Researcher: The target is a DUF1871 family protein from an unclassified Paenibacillus, possibly just one domain of it.

Target sequence: MNISYDKVEDVINKWDPINLFPLFPPDEYKKEIDFIANFTKKSNDTKEIANYIYVIFTEHFGETVFDKDRDECLTIANSLLE

Starting nanobody, numbered sequentially along the chain: QVQLQESGGGVVGPGGSLRLACAFSGRTFGIYSTAWFRQTPGEERDFVAAILSAIGRISYGDFVEGRFTITRDNAKNTVNLQMNFLKPEDTADYYCAALQKLSRDDYVVYWGQGTQVTVSS

Folding the sequences together gives this model.
């Protein structure tokens, strides 16, 4: 299954793991969405995608702000493949 | 429990500069995002700039076009907005806001009272 950019955007924005919405513009996660969408062109393995989501948000926001665990990231990765 | 106080607004001519400051006081532990917004009468609040995390993920509204710079001064407990090359359309009330994490899933937004920026000849 090919995961579209729009699917990644929809899932990540609805997840809103940093609690940015509705205060900030709807494209505030664009950097993270771009990275994730590009990664999903290279892998459709849910465990690999979940780890990448964890790493990207940890690197961009830090462990203090991004406090979701890898199991939650796996749930998000599964949502991308629905 | 967190108080925000804006300062630095005023009247300048086109092309001028102003530096806004947002000072934090009270129970500031757990503040993870600080932002500037602006509003003109009859319009929705516009996003200007934010520092979205403690490690410095910064975002700007499209209309900023490189003219404004947001910075954090941890020693003074302020977030500052340097505004250069001001245009009449930048005239607005400027508000700072802060997001505070209270628990894993519990967040609060605090707003300042605003500071007026007027760009006119």
């Amino acid at each position: 299954m090919n995961i579209s950019y729009d699917k990644v955007e929809d899932v990540i924005n609805k997840w809103d793991p940093i609690n940015l919405f509705p205060l900030f513009p709807p494209d505030e996660y664009k950097k993270e969405i771009d990275f994730i969408a590009n990664f999903t062109k290279k892998s459709n393995d849910t465990k690999e995608i979940a780890n990448y989501i964890y790493v990207i948000f940890t690197e961009h926001f830090g462990e203090t702000v991004f406090d979701k665990d890898r199991d939650e990231c796996l749930t998000i990765a599964n949502s991308l493949l629905e | 429990q967190v108080q925000l106080q804006e300062s630095g607004g005023g009247v300048v001519g086109p092309g001028g500069s102003l530096r806004l400051a947002c000072a934090f006081s009270g129970r500031t532990f757990g503040i993870y995002s600080t932002a500037w917004f602006r509003q003109t009468p009859g319009e929705e609040r516009d996003f200007v700039a934010a520092i979205l995390s403690a490690i410095g993920r910064i975002s700007y509204g499209d209309f900023v076009e490189g003219r404004f710079t947001i910075t954090r001064d941890n020693a003074k407990n302020t977030v500052n907005l340097q505004m250069n090359f001001l245009k009449p359309e930048d005239t607005a009330d400027y508000y700072c806001a802060a997001l505070q994490k209270l628990s894993r899933d519990d967040y609060v937004v605090y707003w300042g009272q605003g500071t007026q920026v007027t760009v006119s000849s």

What is the site like?

Modeller: The target's loops offer a hydrophobic stretch from Leu20 to Pro25, along with Asn19 and Asp67, while its helices contribute Glu28 and Phe61. No binder here has been made or assayed, so structures and outcomes are all predictions. Each mutant alters the template, the best nanobody so far.

Researcher: Does phenylalanine in place of Leu99, in CDR3, compromise recognition?

Modeller: No, predicted recognition is unaffected. Both side chains rest against the target's Leu23 and Phe24, so extra bulk apparently adds little.

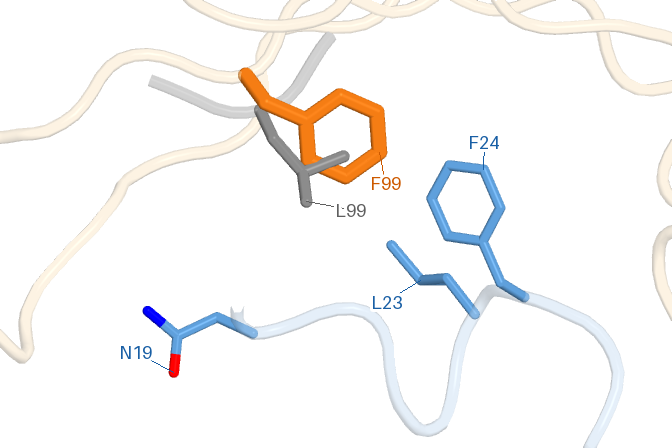
Phenylalanine in place of Leu99 near the target's Leu23 and Phe24, with the old side chain gray, the new orange and target residues blue. Dashes in these pictures mark polar contacts in a single prediction; the text goes by what most predictions agree on, which may be fewer bonds.

Researcher: Does the mutant with phenylalanine in place of Tyr107, also in CDR3, outperform the template?

Modeller: No, they are predicted to bind alike. Either ring lies against the target's Asn19, and the hydroxyl seems dispensable in this template.

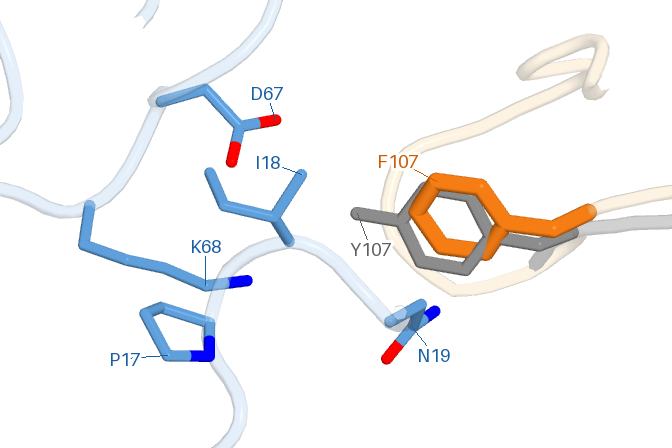
Phenylalanine in place of Tyr107, near the target's Asn19.

Researcher: True or false: leucine in place of Ala50, in CDR2, changes binding very little.

Modeller: False; predicted binding deteriorates sharply. Alanine sits against the target's Phe24, and leucine probably has no room there. The mutant yields no reliable binding arrangement to inspect.

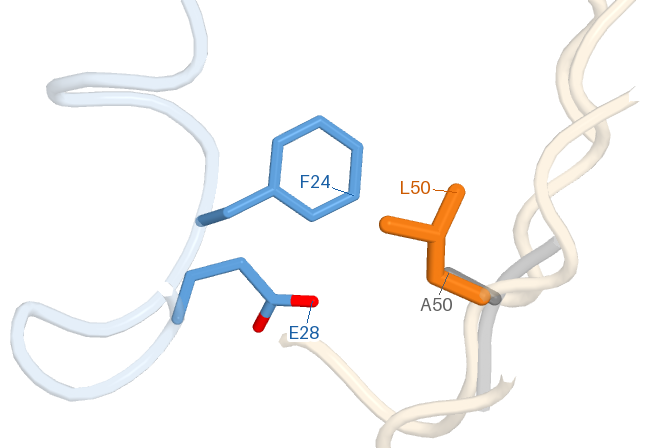
Leucine in place of Ala50, with the target's Phe24 and Glu28.

Researcher: Does glutamine in place of Arg104, in CDR3, compromise recognition?

Modeller: No, modelled recognition holds steady. Arginine hydrogen-bonds to the target's Asp67 backbone and pairs with Glu72, but sits near the positive Lys68. Glutamine only grazes this area, so lost attraction and relieved repulsion may cancel.

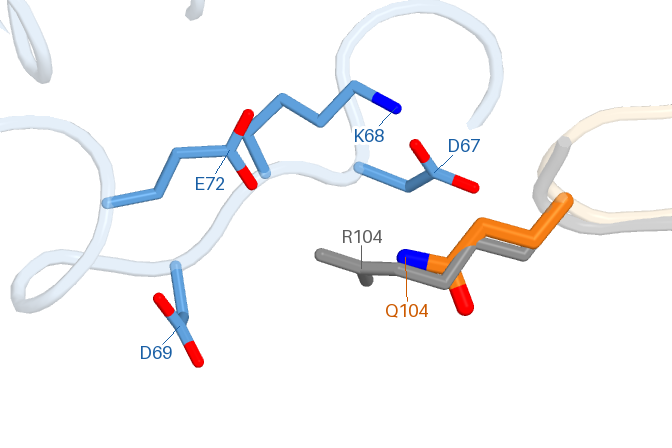
Glutamine in place of Arg104, near the target's Asp67, Lys68 and Glu72.

Researcher: Does histidine in place of Ser59, in CDR2, beat the template?

Modeller: No, their computed binding is similar. Histidine keeps the hydrogen bond to the target's Glu28 and adds packing there and on Pro25. Meanwhile the binder's Ala35 and Phe47 lose contact with Phe24, perhaps offsetting that gain.

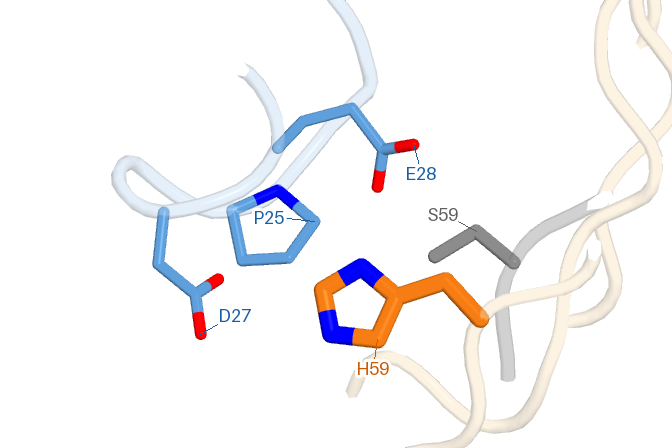
Histidine in place of Ser59, beside the target's Pro25 and Glu28.

Researcher: True or false: leucine in place of Lys101, in CDR3, makes little difference.

Modeller: False; predicted binding weakens. Lysine's salt bridge to the target's Asp67 disappears, as does the one from the binder's Arg104 to Glu72, and leucine scarcely reaches the surface. A positive charge seems useful here.

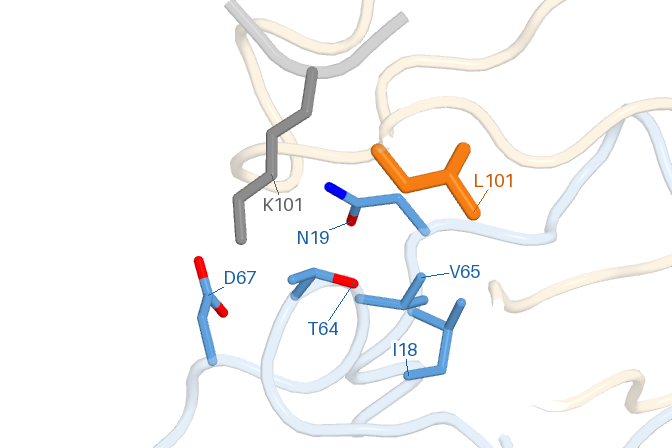
Leucine in place of Lys101, near the target's Val65 and Asp67.

Researcher: Does isoleucine in place of Tyr32, in CDR1, compromise recognition?

Modeller: No, predicted recognition improves, and this becomes the template. Tyrosine hydrogen-bonds to the target's Ile18 backbone and leans on Val65, whereas isoleucine makes only glancing contact. However, the nanobody shifts, bringing its Ala35 onto Leu23, Leu52 onto Ile18 and Ser59 onto Phe24 while giving up some other packing. Removing the ring may let it settle better.

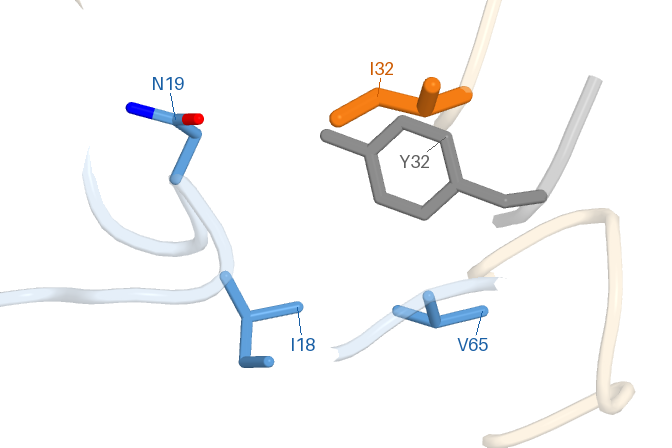
Isoleucine in place of Tyr32, near the target's Ile18, Asn19 and Val65.

Researcher: Does the mutant with lysine in place of Leu99 outperform that template?

Modeller: Yes, it is predicted to bind better, and the mutation stays. Leucine now lies against the target's Pro22 and Leu23. Lysine keeps the Leu23 contact and hydrogen-bonds to the backbone of Asn19 and Phe21, while the binder's Tyr107 gains a hydrogen bond to Asn19. Its amino group probably satisfies backbone carbonyls, which neither leucine nor phenylalanine can do.

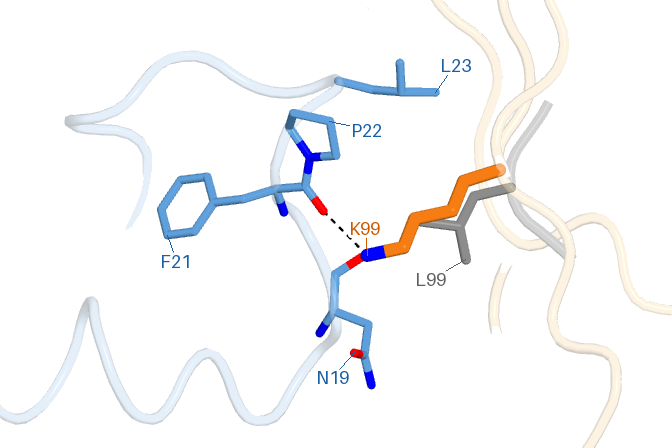
Lysine in place of Leu99, beside the target's Asn19, Phe21 and Leu23.

Researcher: True or false: arginine in place of Lys101 changes binding very little.

Modeller: True, as predicted, so the template stands. Lysine by now only brushes the target's Asp67. Arginine forms a salt bridge with it but also approaches Lys68, whose like charge may cancel the benefit.

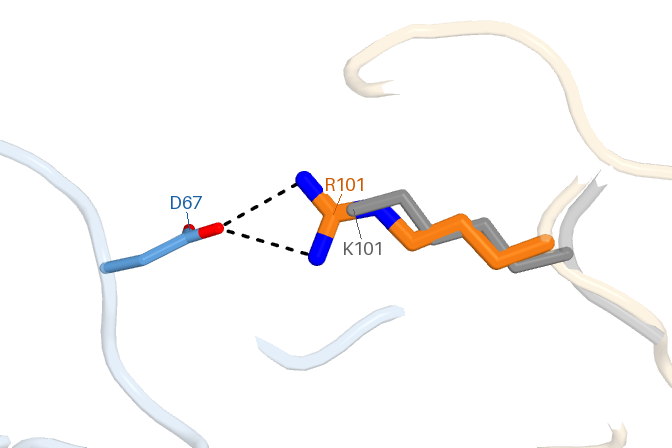
Arginine in place of Lys101, with the target's Asp67.

Researcher: Does that same mutation, together with phenylalanine in place of Ser53 in CDR2, compromise recognition?

Modeller: No, computed recognition improves, and both mutations enter the template. Arg101 pairs with the target's Asp67, and the binder's Arg104 gains a hydrogen bond to that residue's backbone. Since arginine alone makes little difference, Phe53 appears to contribute, possibly only in combination. The contacts don't explain how, as neither serine nor phenylalanine there touches the target steadily.

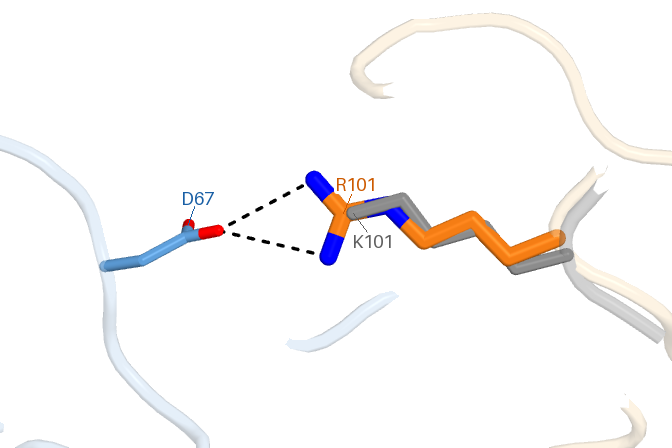
Arginine in place of Lys101, one of the paired mutations, with the target's Asp67.

Researcher: Does serine in place of Arg104 outperform the template?

Modeller: No, they are expected to bind alike. Serine gives up the hydrogen bond and salt bridge to the target's Asp67, but escapes the repulsion from Lys68. As with glutamine, the arginine seems to offer little net benefit.

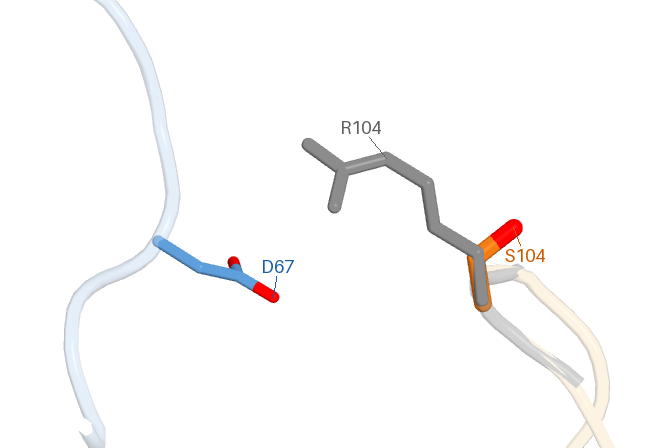
Serine in place of Arg104, with the target's Asp67.

Researcher: True or false: phenylalanine in place of Ala35, in CDR1, hardly affects binding.

Modeller: False; modelled binding is far worse. Alanine touches the target's Leu23, and the ring reaches Phe24 as well. But the binder's Leu52 and Ser59 lose Phe24, and its Ala97 loses Leu23, suggesting that the ring wedges apart a snug fit.

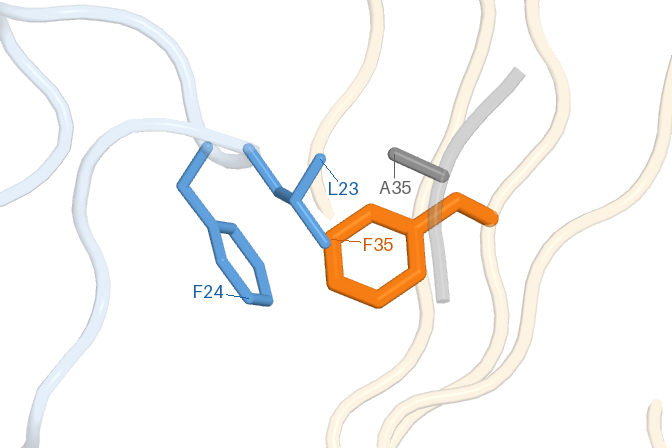
Phenylalanine in place of Ala35, against the target's Leu23 and Phe24.

Researcher: Do asparagine in place of Ser33, in CDR1, and proline in place of Ala98, in CDR3, compromise recognition?

Modeller: Yes, predicted recognition suffers badly. Serine only skims the target, whereas asparagine hydrogen-bonds to the Asn19 backbone and meets Phe24. Proline, like alanine, hardly contacts Leu23, but the binder's Ala97 and Val109 lose their hold on that residue. Proline may distort the base of CDR3, though either mutation could be responsible.

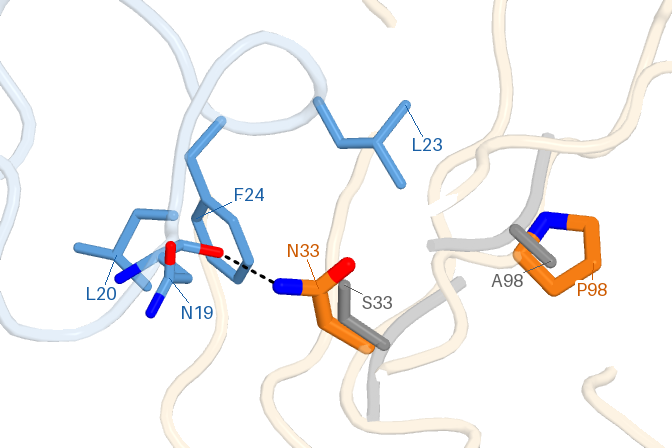
Asparagine in place of Ser33 and proline in place of Ala98, near the target's Asn19, Leu23 and Phe24.

Researcher: Does the mutant with alanine in place of Lys99 and lysine in place of Arg101 outperform the template?

Modeller: No, it is predicted to underperform. Alanine touches the target's Leu23 but cannot hydrogen-bond to Asn19 and Phe21, while lysine preserves the salt bridge to Asp67. The lost hydrogen bonds are the likelier cause, although this pair doesn't isolate them.

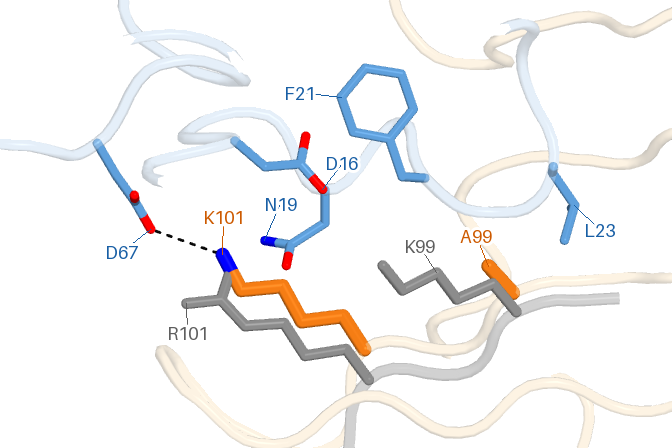
Alanine in place of Lys99 and lysine in place of Arg101, near the target's Asn19, Phe21 and Asp67.

Researcher: True or false: tyrosine in place of Arg57, in CDR2, changes binding very little.

Modeller: False; computed binding falls steeply. Arginine lies on the target's Phe61 and holds Glu28 through a salt bridge and a backbone hydrogen bond. Tyrosine still hydrogen-bonds to Glu28 and adds packing on Leu20 and Phe24, but the salt bridge goes, as does the one between the binder's Arg101 and Asp67. Extra packing apparently cannot replace the charge pairing.

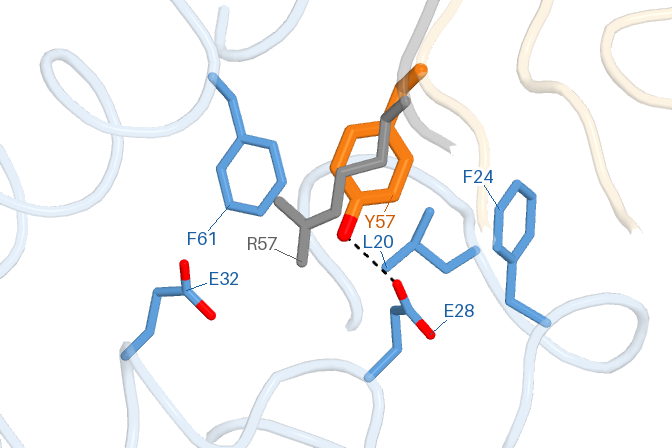
Tyrosine in place of Arg57, among the target's Leu20, Phe24, Glu28 and Phe61.

Researcher: Does threonine in place of Ile32 compromise recognition?

Modeller: No, predicted recognition is about the same, and isoleucine stays. It just grazes the target's Asn19, and threonine makes no lasting contact. That fits the earlier gain coming from removing tyrosine's bulk.

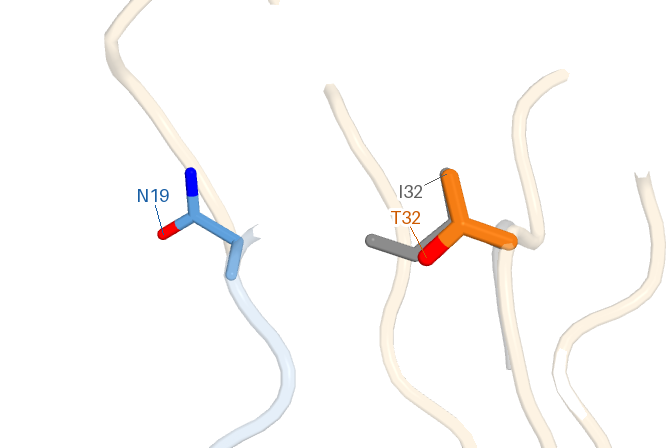
Threonine in place of Ile32, with the target's Asn19.

Researcher: Which design is best overall?

Modeller: The one carrying Ile32, Phe53, Lys99 and Arg101. It is predicted to bind far better than the starting nanobody, with a confidently modelled interface.

Final sequence: QVQLQESGGGVVGPGGSLRLACAFSGRTFGIISTAWFRQTPGEERDFVAAILFAIGRISYGDFVEGRFTITRDNAKNTVNLQMNFLKPEDTADYYCAAKQRLSRDDYVVYWGQGTQVTVSS

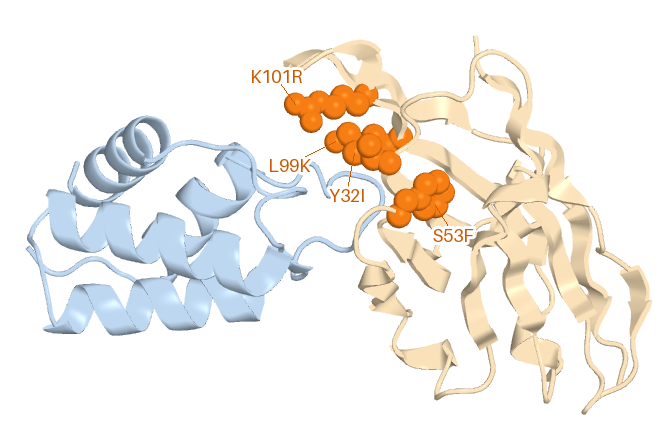
The final complex, with the target pale blue, the binder pale orange and side chains that differ from the start as orange spheres.

Researcher: So what does this target want from a binder?

Modeller: The predictions favor a close fit around the target's Leu23 and Phe24, with small side chains at binder positions 35 and 50 and hydrophobic neighbours such as Phe37, Leu52 and Val109. Around that core, they favor Arg57 pairing with Glu28, Lys99 donating hydrogen bonds to the Asn19 and Phe21 backbone, and a positive residue at 101 facing Asp67. Position 32 does better with something smaller than tyrosine, Phe53 alongside Arg101 helps for unclear reasons, and position 104 is tolerant. The things to avoid are bulk at 35 or 50, tyrosine at 57, leucine at 101, and Asn33 combined with Pro98.